Sequence changes in a minibinder against a Paenibacillus fibronectin type III domain-containing protein

The target is a fibronectin type III domain-containing protein from Paenibacillus.

Target sequence: MIAQAGAERTQSGDIYAPIWNAGNLTATDVNKTGMTLTWTAATDNIGVTGYNIYKAADGTYTEIASLGNVTTYKVTGLSKDTGYTFVIRAVDAAGNWSADGPGATVKTDHDNRDNNPGKEKRE

Starting binder: NQQQRRPFSRRTLRRLARRIFRRMVRRYVPPEHRPEAMRLLLRNLPNVISWVGFLRDRRQQIRRLRRIGRQKIQRFLPQNGLPFQQQ

In silico complex, binder last:
């Protein structure tokens, strides 16, 4: 019954999108212009083929990356001392996209001590 | 006029998501599997709110909540050897 219920999304017959049972998005190596995002892999009946990363702003999402089947990505070009919200979507080979995905809000650093070599500092 | 375009708050979205998901589970999932289906849907509630909470208006938020619930139930049923019921 389930396998051939009439595909509505593709002519391949697969209508099941990737999902997360419990997904997390974490940031590491946070600096003033970037960070490394790492997320839980989605599950799918025919396999995940890619992930998209979106940055939230003013009631909408802007795509910042379209990736293969990987679970980490280094974001660059961000403004310092700024909060960013990122969310992930996953896709399978039939072109079905998850309707949700992991997200996190992370703030970039303000200062970069490496750029102040002449500053006297209690090290 | 601004009221027509204002999205639901995150607190309201949590209540709506629970209500919508419960209704969908009751419609599509056999009684003995409903608690597990609800646990699956609610375990991901923070992710659900992360996506839905940034949408521009409340109609888009409702449509997305229903799509999310449908996708997760559609994956839950075959993973547990259950057919997807139609009304």
């Amino acid at each position: 019954m389930i396998a051939q219920a009439g595909a509505e999304r593709t002519q391949s017959g697969d209508i099941y999108a990737p999902i997360w049972n419990a997904g997390n998005l974490t940031a590491t190596d946070v600096n003033k212009t970037g960070m490394t995002l790492t997320w839980t892999a989605a599950t799918d009946n025919i396999g995940v083929t890619g992930y998209n990363i979106y940055k939230a702003a003013d009631g909408t999402y802007t795509e910042i990356a379209s990736l293969g089947n990987v679970t980490t990505y280094k974001v660059t070009g961000l403004s310092k001392d700024t909060g960013y919200t990122f969310v992930i979507r996953a896709v399978d080979a039939a072109g079905n996209w998850s309707a949700d995905g992991p997200g996190a809000t992370v703030k970039t650093d303000h200062d970069n001590r490496d750029n102040n070599p002449g500053k006297e500092k209690r090290e | 006029n601004q009221q027509q375009r204002r999205p639901f708050s995150r607190r309201t979205l949590r209540r709506l998501a629970r209500r919508i998901f419960r209704r969908m589970v009751r419609r599509y999932v056999p009684p003995e599997h409903r608690p597990e289906a609800m646990r699956l849907l609610l375990r991901n509630l923070p992710n659900v709110i992360s996506w839905v909470g940034f949408l521009r208006d409340r109609r888009q938020q409702i449509r997305r909540l229903r799509r999310i619930g449908r996708q997760k139930i559609q994956r839950f049923l075959p993973q547990n050897g259950l057919p997807f019921q139609q009304q």

Every structure here, and every gain, loss or tie in binding, is a computational estimate rather than a measurement.

Judged against the starting binder, the Q74->K mutant has a looser predicted hold on the target. Q74, on the binder's third helix, rests against Y16 in a target loop. With lysine there, the model cannot place the binder reliably, so there are no new contacts to explain the decline. The starting binder remains the running best.

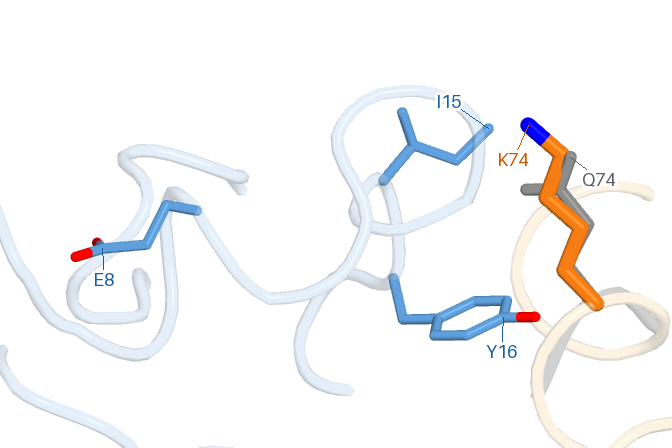
Q74->K near target E8, I15 and Y16, with the old side chain in gray, the new one in orange and target residues in blue. These views use one predicted model apiece and draw its polar contacts as dashes; only those that persist from model to model count as bonds in the text.

When S50->I and Q74->K are introduced together, predicted binding improves greatly. Position 50, on the binder's second helix, keeps its backbone hydrogen bond to target Y61, and isoleucine adds contact with target G103. K74 hydrogen bonds to the backbone of target I15, while binder N47 and R56 gain bonds to the target backbone at G103 and D58. Since K74 alone was unfavorable, the gain points to isoleucine, which plausibly covers the exposed strand surface at glycine better than a small, polar serine. This mutant becomes the running best.

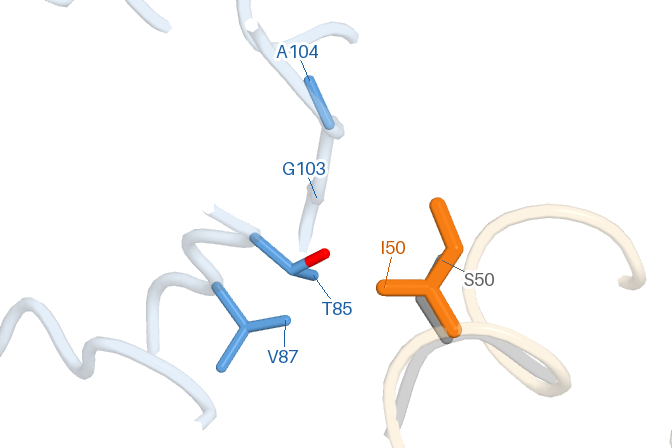
S50->I with target T85, V87, G103 and A104.

For K72->F, the model expects binding to hold. On the binder's third helix, K72 touches target I19, hydrogen bonds to the backbone of W20 and forms a salt bridge with D100. Phenylalanine makes no lasting contact, so those interactions seem dispensable. The change is not kept.

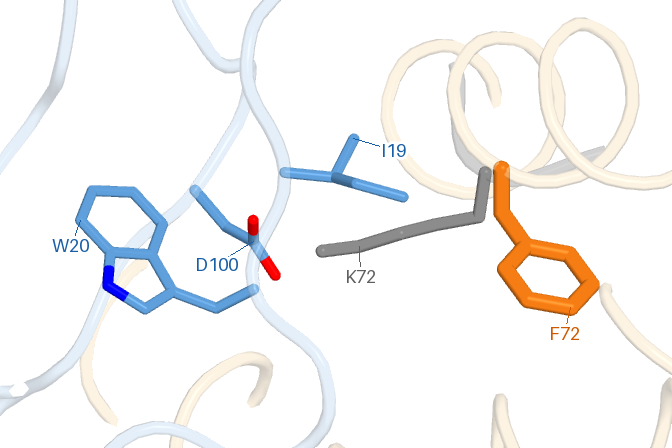
K72->F with target I19, W20 and D100.

Next come N47->Q and L55->A, and predicted binding worsens sharply. N47, on the binder's second helix, hydrogen bonds to the target backbone at G23 and G103. The longer glutamine gives up those bonds and reaches toward target W20 and D100. Alanine removes the light contact that binder loop residue L55 makes with target G59 and Y61. Asparagine's shorter reach may suit this site, but the two changes cannot be separated, and both are dropped.

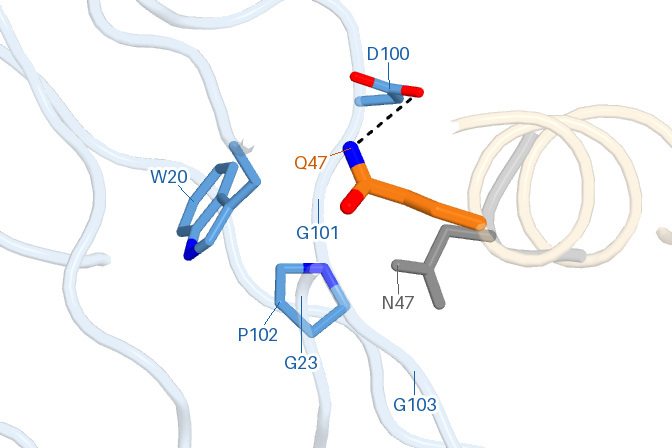
N47->Q with target W20, G23 and D100 through G103.

The F54->Q mutant is predicted to engage the target about as strongly as the running best does. At the end of the binder's second helix, both side chains lie against target strand residues A56, Y61 and T85. An aromatic ring appears unnecessary here, though nothing is gained and F54 stays.

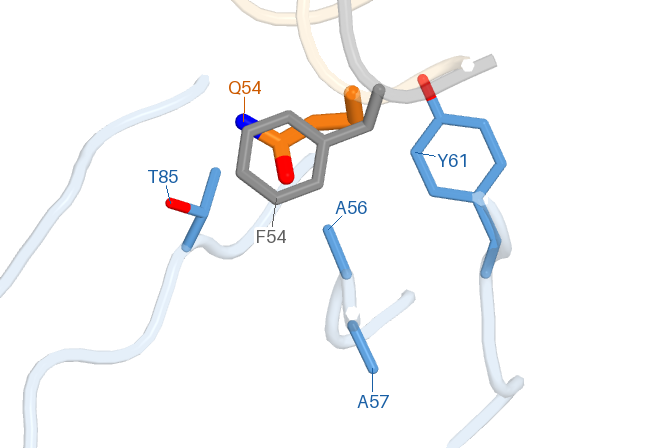
F54->Q with target A56, A57, Y61 and T85.

Against the running best, the I68->G mutant's modelled hold is far looser. I68 extends from the binder's third helix onto target loop residues A99 and D100, and without it no dependable bound arrangement emerges. Glycine removes a hydrophobic side chain and also tends to destabilize helices, either of which could account for the loss. I68 is retained.

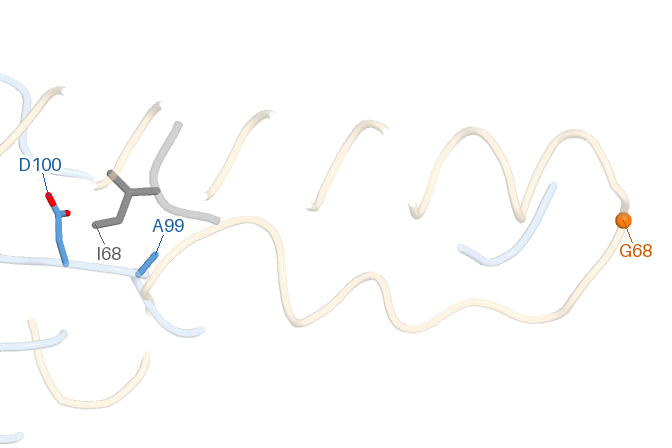
I68->G, laid onto the earlier design's pose, with target A99 and D100.

When L40->I, F54->Y and R75->K go in together, predicted binding declines steeply. On the binder's second helix, isoleucine only grazes target N21, where leucine sat snugly, and tyrosine keeps the same neighbors as phenylalanine. On the third helix, lysine retains arginine's hydrogen bond to the backbone of target T43 but loses the one to A17. These modest differences do not identify a culprit, and all three changes are discarded.

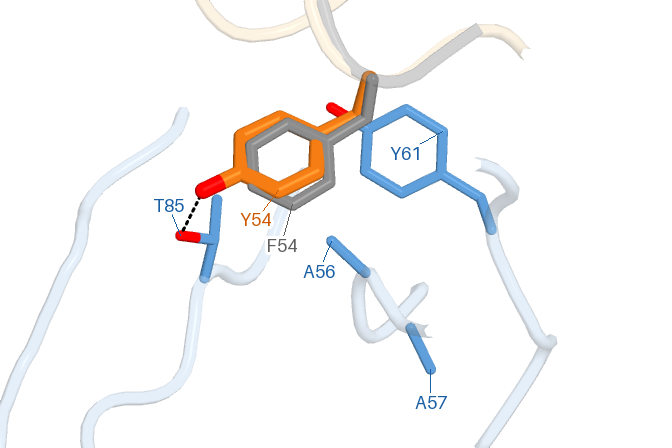
F54->Y with target A56, A57, Y61 and T85.

For R75->E, binding is expected to stay about level. Glutamate loses the hydrogen bonds to target A17 and T43 and only brushes I19. Meanwhile, binder N44 trades its bond to target D100 for bonds to the backbone of W20 and A22, which may compensate. Even a charge reversal is tolerated at position 75, but R75 stays.

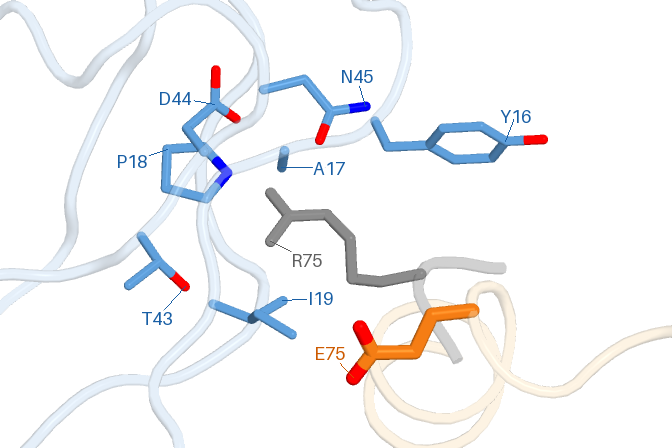
R75->E with target Y16 through I19 and T43 through N45.

With R64->K, predicted binding improves. R64, on the binder's third helix, hydrogen bonds to the backbone of target A99 but sits close to another positive charge, target R89. Lysine keeps the bond without that close approach, and binder N44 switches from target D100 to the backbone of W20. Reduced repulsion is a reasonable but tentative explanation, since K64 comes near R89 again in some later mutants. This is the new running best.

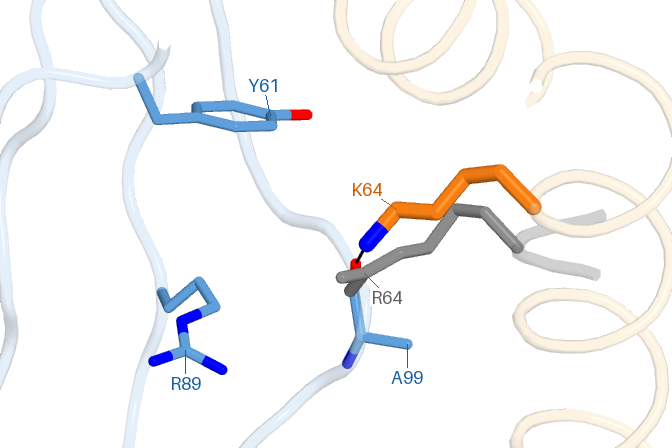
R64->K with target Y61, R89 and A99.

The R43->A mutant is computed to engage the target about as well as the running best. From the binder's second helix, R43 hydrogen bonds to target N21 and leans on N21 and A22. Alanine scarcely reaches either, suggesting that this loop contact contributes little. The running best is unchanged.

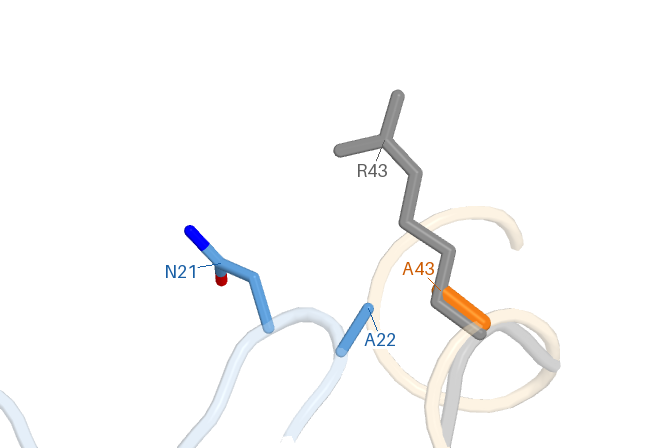
R43->A with target N21 and A22.

Compared with the running best, the W51->Y mutant has a far looser predicted hold. W51, on the binder's second helix, spreads across target Y54, Y61, V87, R89, D100 and G101, and hydrogen bonds to the backbone of G101. Tyrosine gains a hydrogen bond to R89, but loses the G101 bond and no longer lies against Y54, Y61 or G101. Its smaller ring probably cannot fill this broad site, and W51 stays.

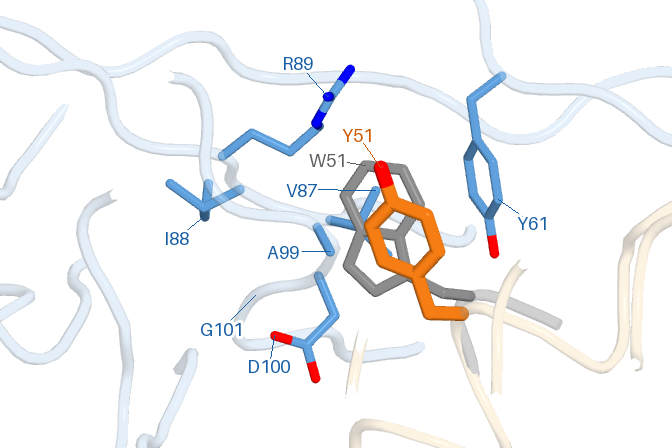
W51->Y with target Y61, V87 through R89 and A99 through G101.

When W51->M and R56->P are introduced, modelled binding declines. Methionine reaches target Y61, V87, R89 and D100 but, like tyrosine, misses Y54 and G101. In the binder's loop, proline loses arginine's hydrogen bond to the backbone of target D58 and hardly meets G59. The result fits a preference for tryptophan, although proline may contribute. Neither change is kept.

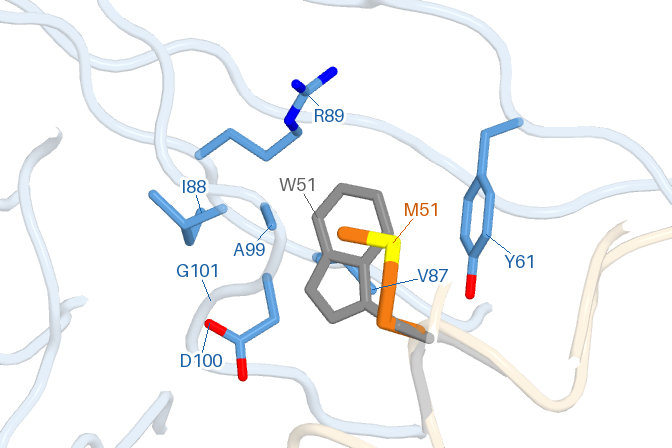
W51->M with target Y61, V87 through R89 and A99 through G101.

For I50->L, Q71->D and R75->Q, the model expects binding to fall a long way. Leucine still covers target G103 and adds T85, while Q75 keeps contact with target Y16 and I19 and bonds to the backbone of A17. The clearest loss is on the binder's third helix, where Q71 hydrogen bonds to the target backbone at W97 and A99. Aspartate is shorter and has no side-chain donor for such bonds. That makes it the leading suspect, though it is not tested alone. The set is dropped.

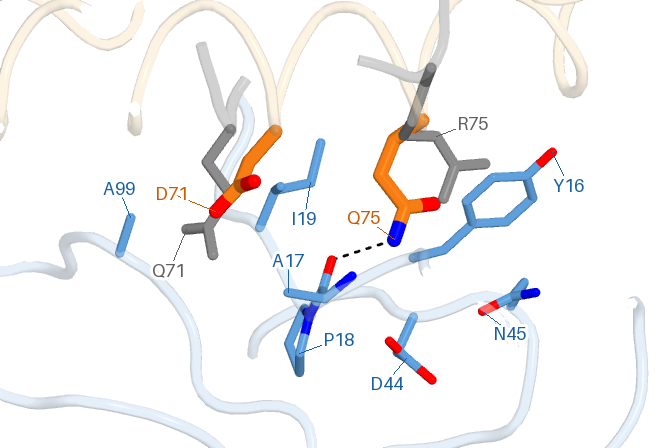
R75->Q and Q71->D with target Y16 through I19, D44, N45 and A99.

With K72->V, predicted binding holds steady. Valine gives up the salt bridge to target D100 and makes only glancing contact with I19. As with phenylalanine, losing the charge seems to cost little, and K72 remains for now.

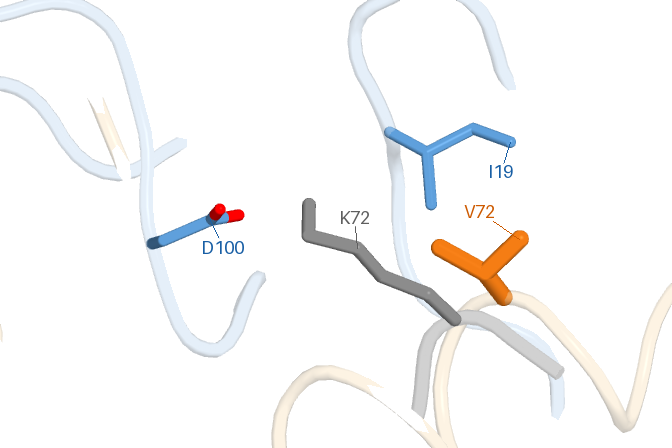
K72->V with target I19 and D100.

The mutant combining I50->M, F54->L and I68->L is predicted to engage the target much less strongly than the running best. Each new side chain keeps its target neighbors: G103 for M50, A56 and Y61 for L54, and A99 and D100 for L68. However, the backbone hydrogen bond from position 54 to target G59 disappears, as do those from binder N47 to target G103 and binder Q71 to target W97. Altered hydrophobic shapes may shift how the helices sit, but no single change can be blamed. None is carried forward.

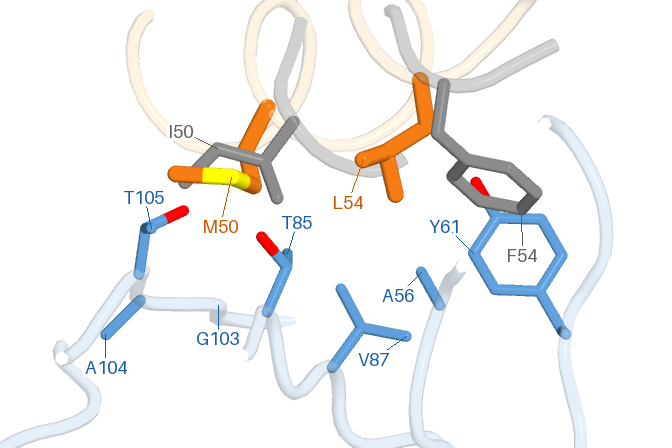
F54->L and I50->M with target A56, Y61, T85, V87 and G103 through T105.

Judged against the running best, the mutant with F54->V, K72->Y and K74->M has a firmer predicted hold. Valine nestles against target A56, A57 and G59 and keeps the backbone bond to G59, while binder L55 takes over contact with target Y61. Y72 touches target I19 and D100 and hydrogen bonds to D100 and the backbone of W20. Its hydroxyl offers bonding that phenylalanine and valine cannot. M74 gives up target I15 but stays against Y16. The credit belongs to the set, and all three changes are kept.

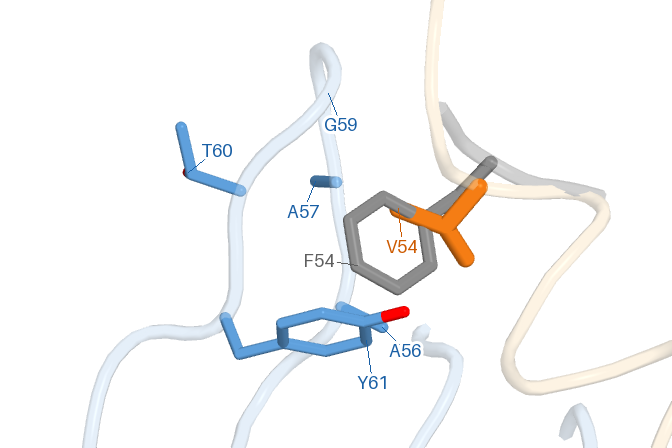
F54->V with target A56, A57, G59, T60 and Y61.

This last mutant is the best overall, with a confidently modelled interface and far better predicted binding than the start. It carries S50->I, F54->V, R64->K, K72->Y and Q74->M.

Final binder: NQQQRRPFSRRTLRRLARRIFRRMVRRYVPPEHRPEAMRLLLRNLPNVIIWVGVLRDRRQQIRKLRRIGRQYIMRFLPQNGLPFQQQ

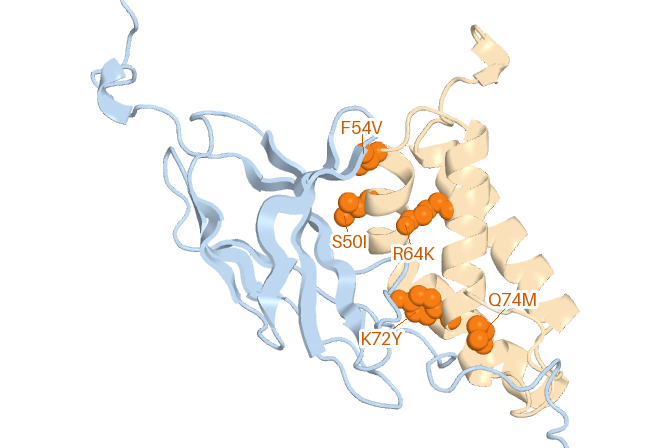
The whole final complex, with the target in pale blue, the binder in pale orange and side chains that differ from the start as orange spheres.

For this target, the predictions favor a binder with tryptophan at 51 spanning the site around target Y61, V87, R89 and G101, isoleucine at 50 over target G103, and isoleucine at 68 against target A99 and D100. Lysine is preferred to arginine at 64, near target R89. Binder N47 and Q71 appear worth keeping for their hydrogen bonds to the target backbone, although that evidence comes from combined changes.

Binder positions 43, 54, 72 and 75 each tolerate a very different side chain, and the V54, Y72 and M74 combination is favored as a group. The predictions argue against a smaller side chain at 51, glycine at 68, and lysine at 74 while serine remains at 50. They also discourage assuming that several similar-looking swaps will add up to a harmless change.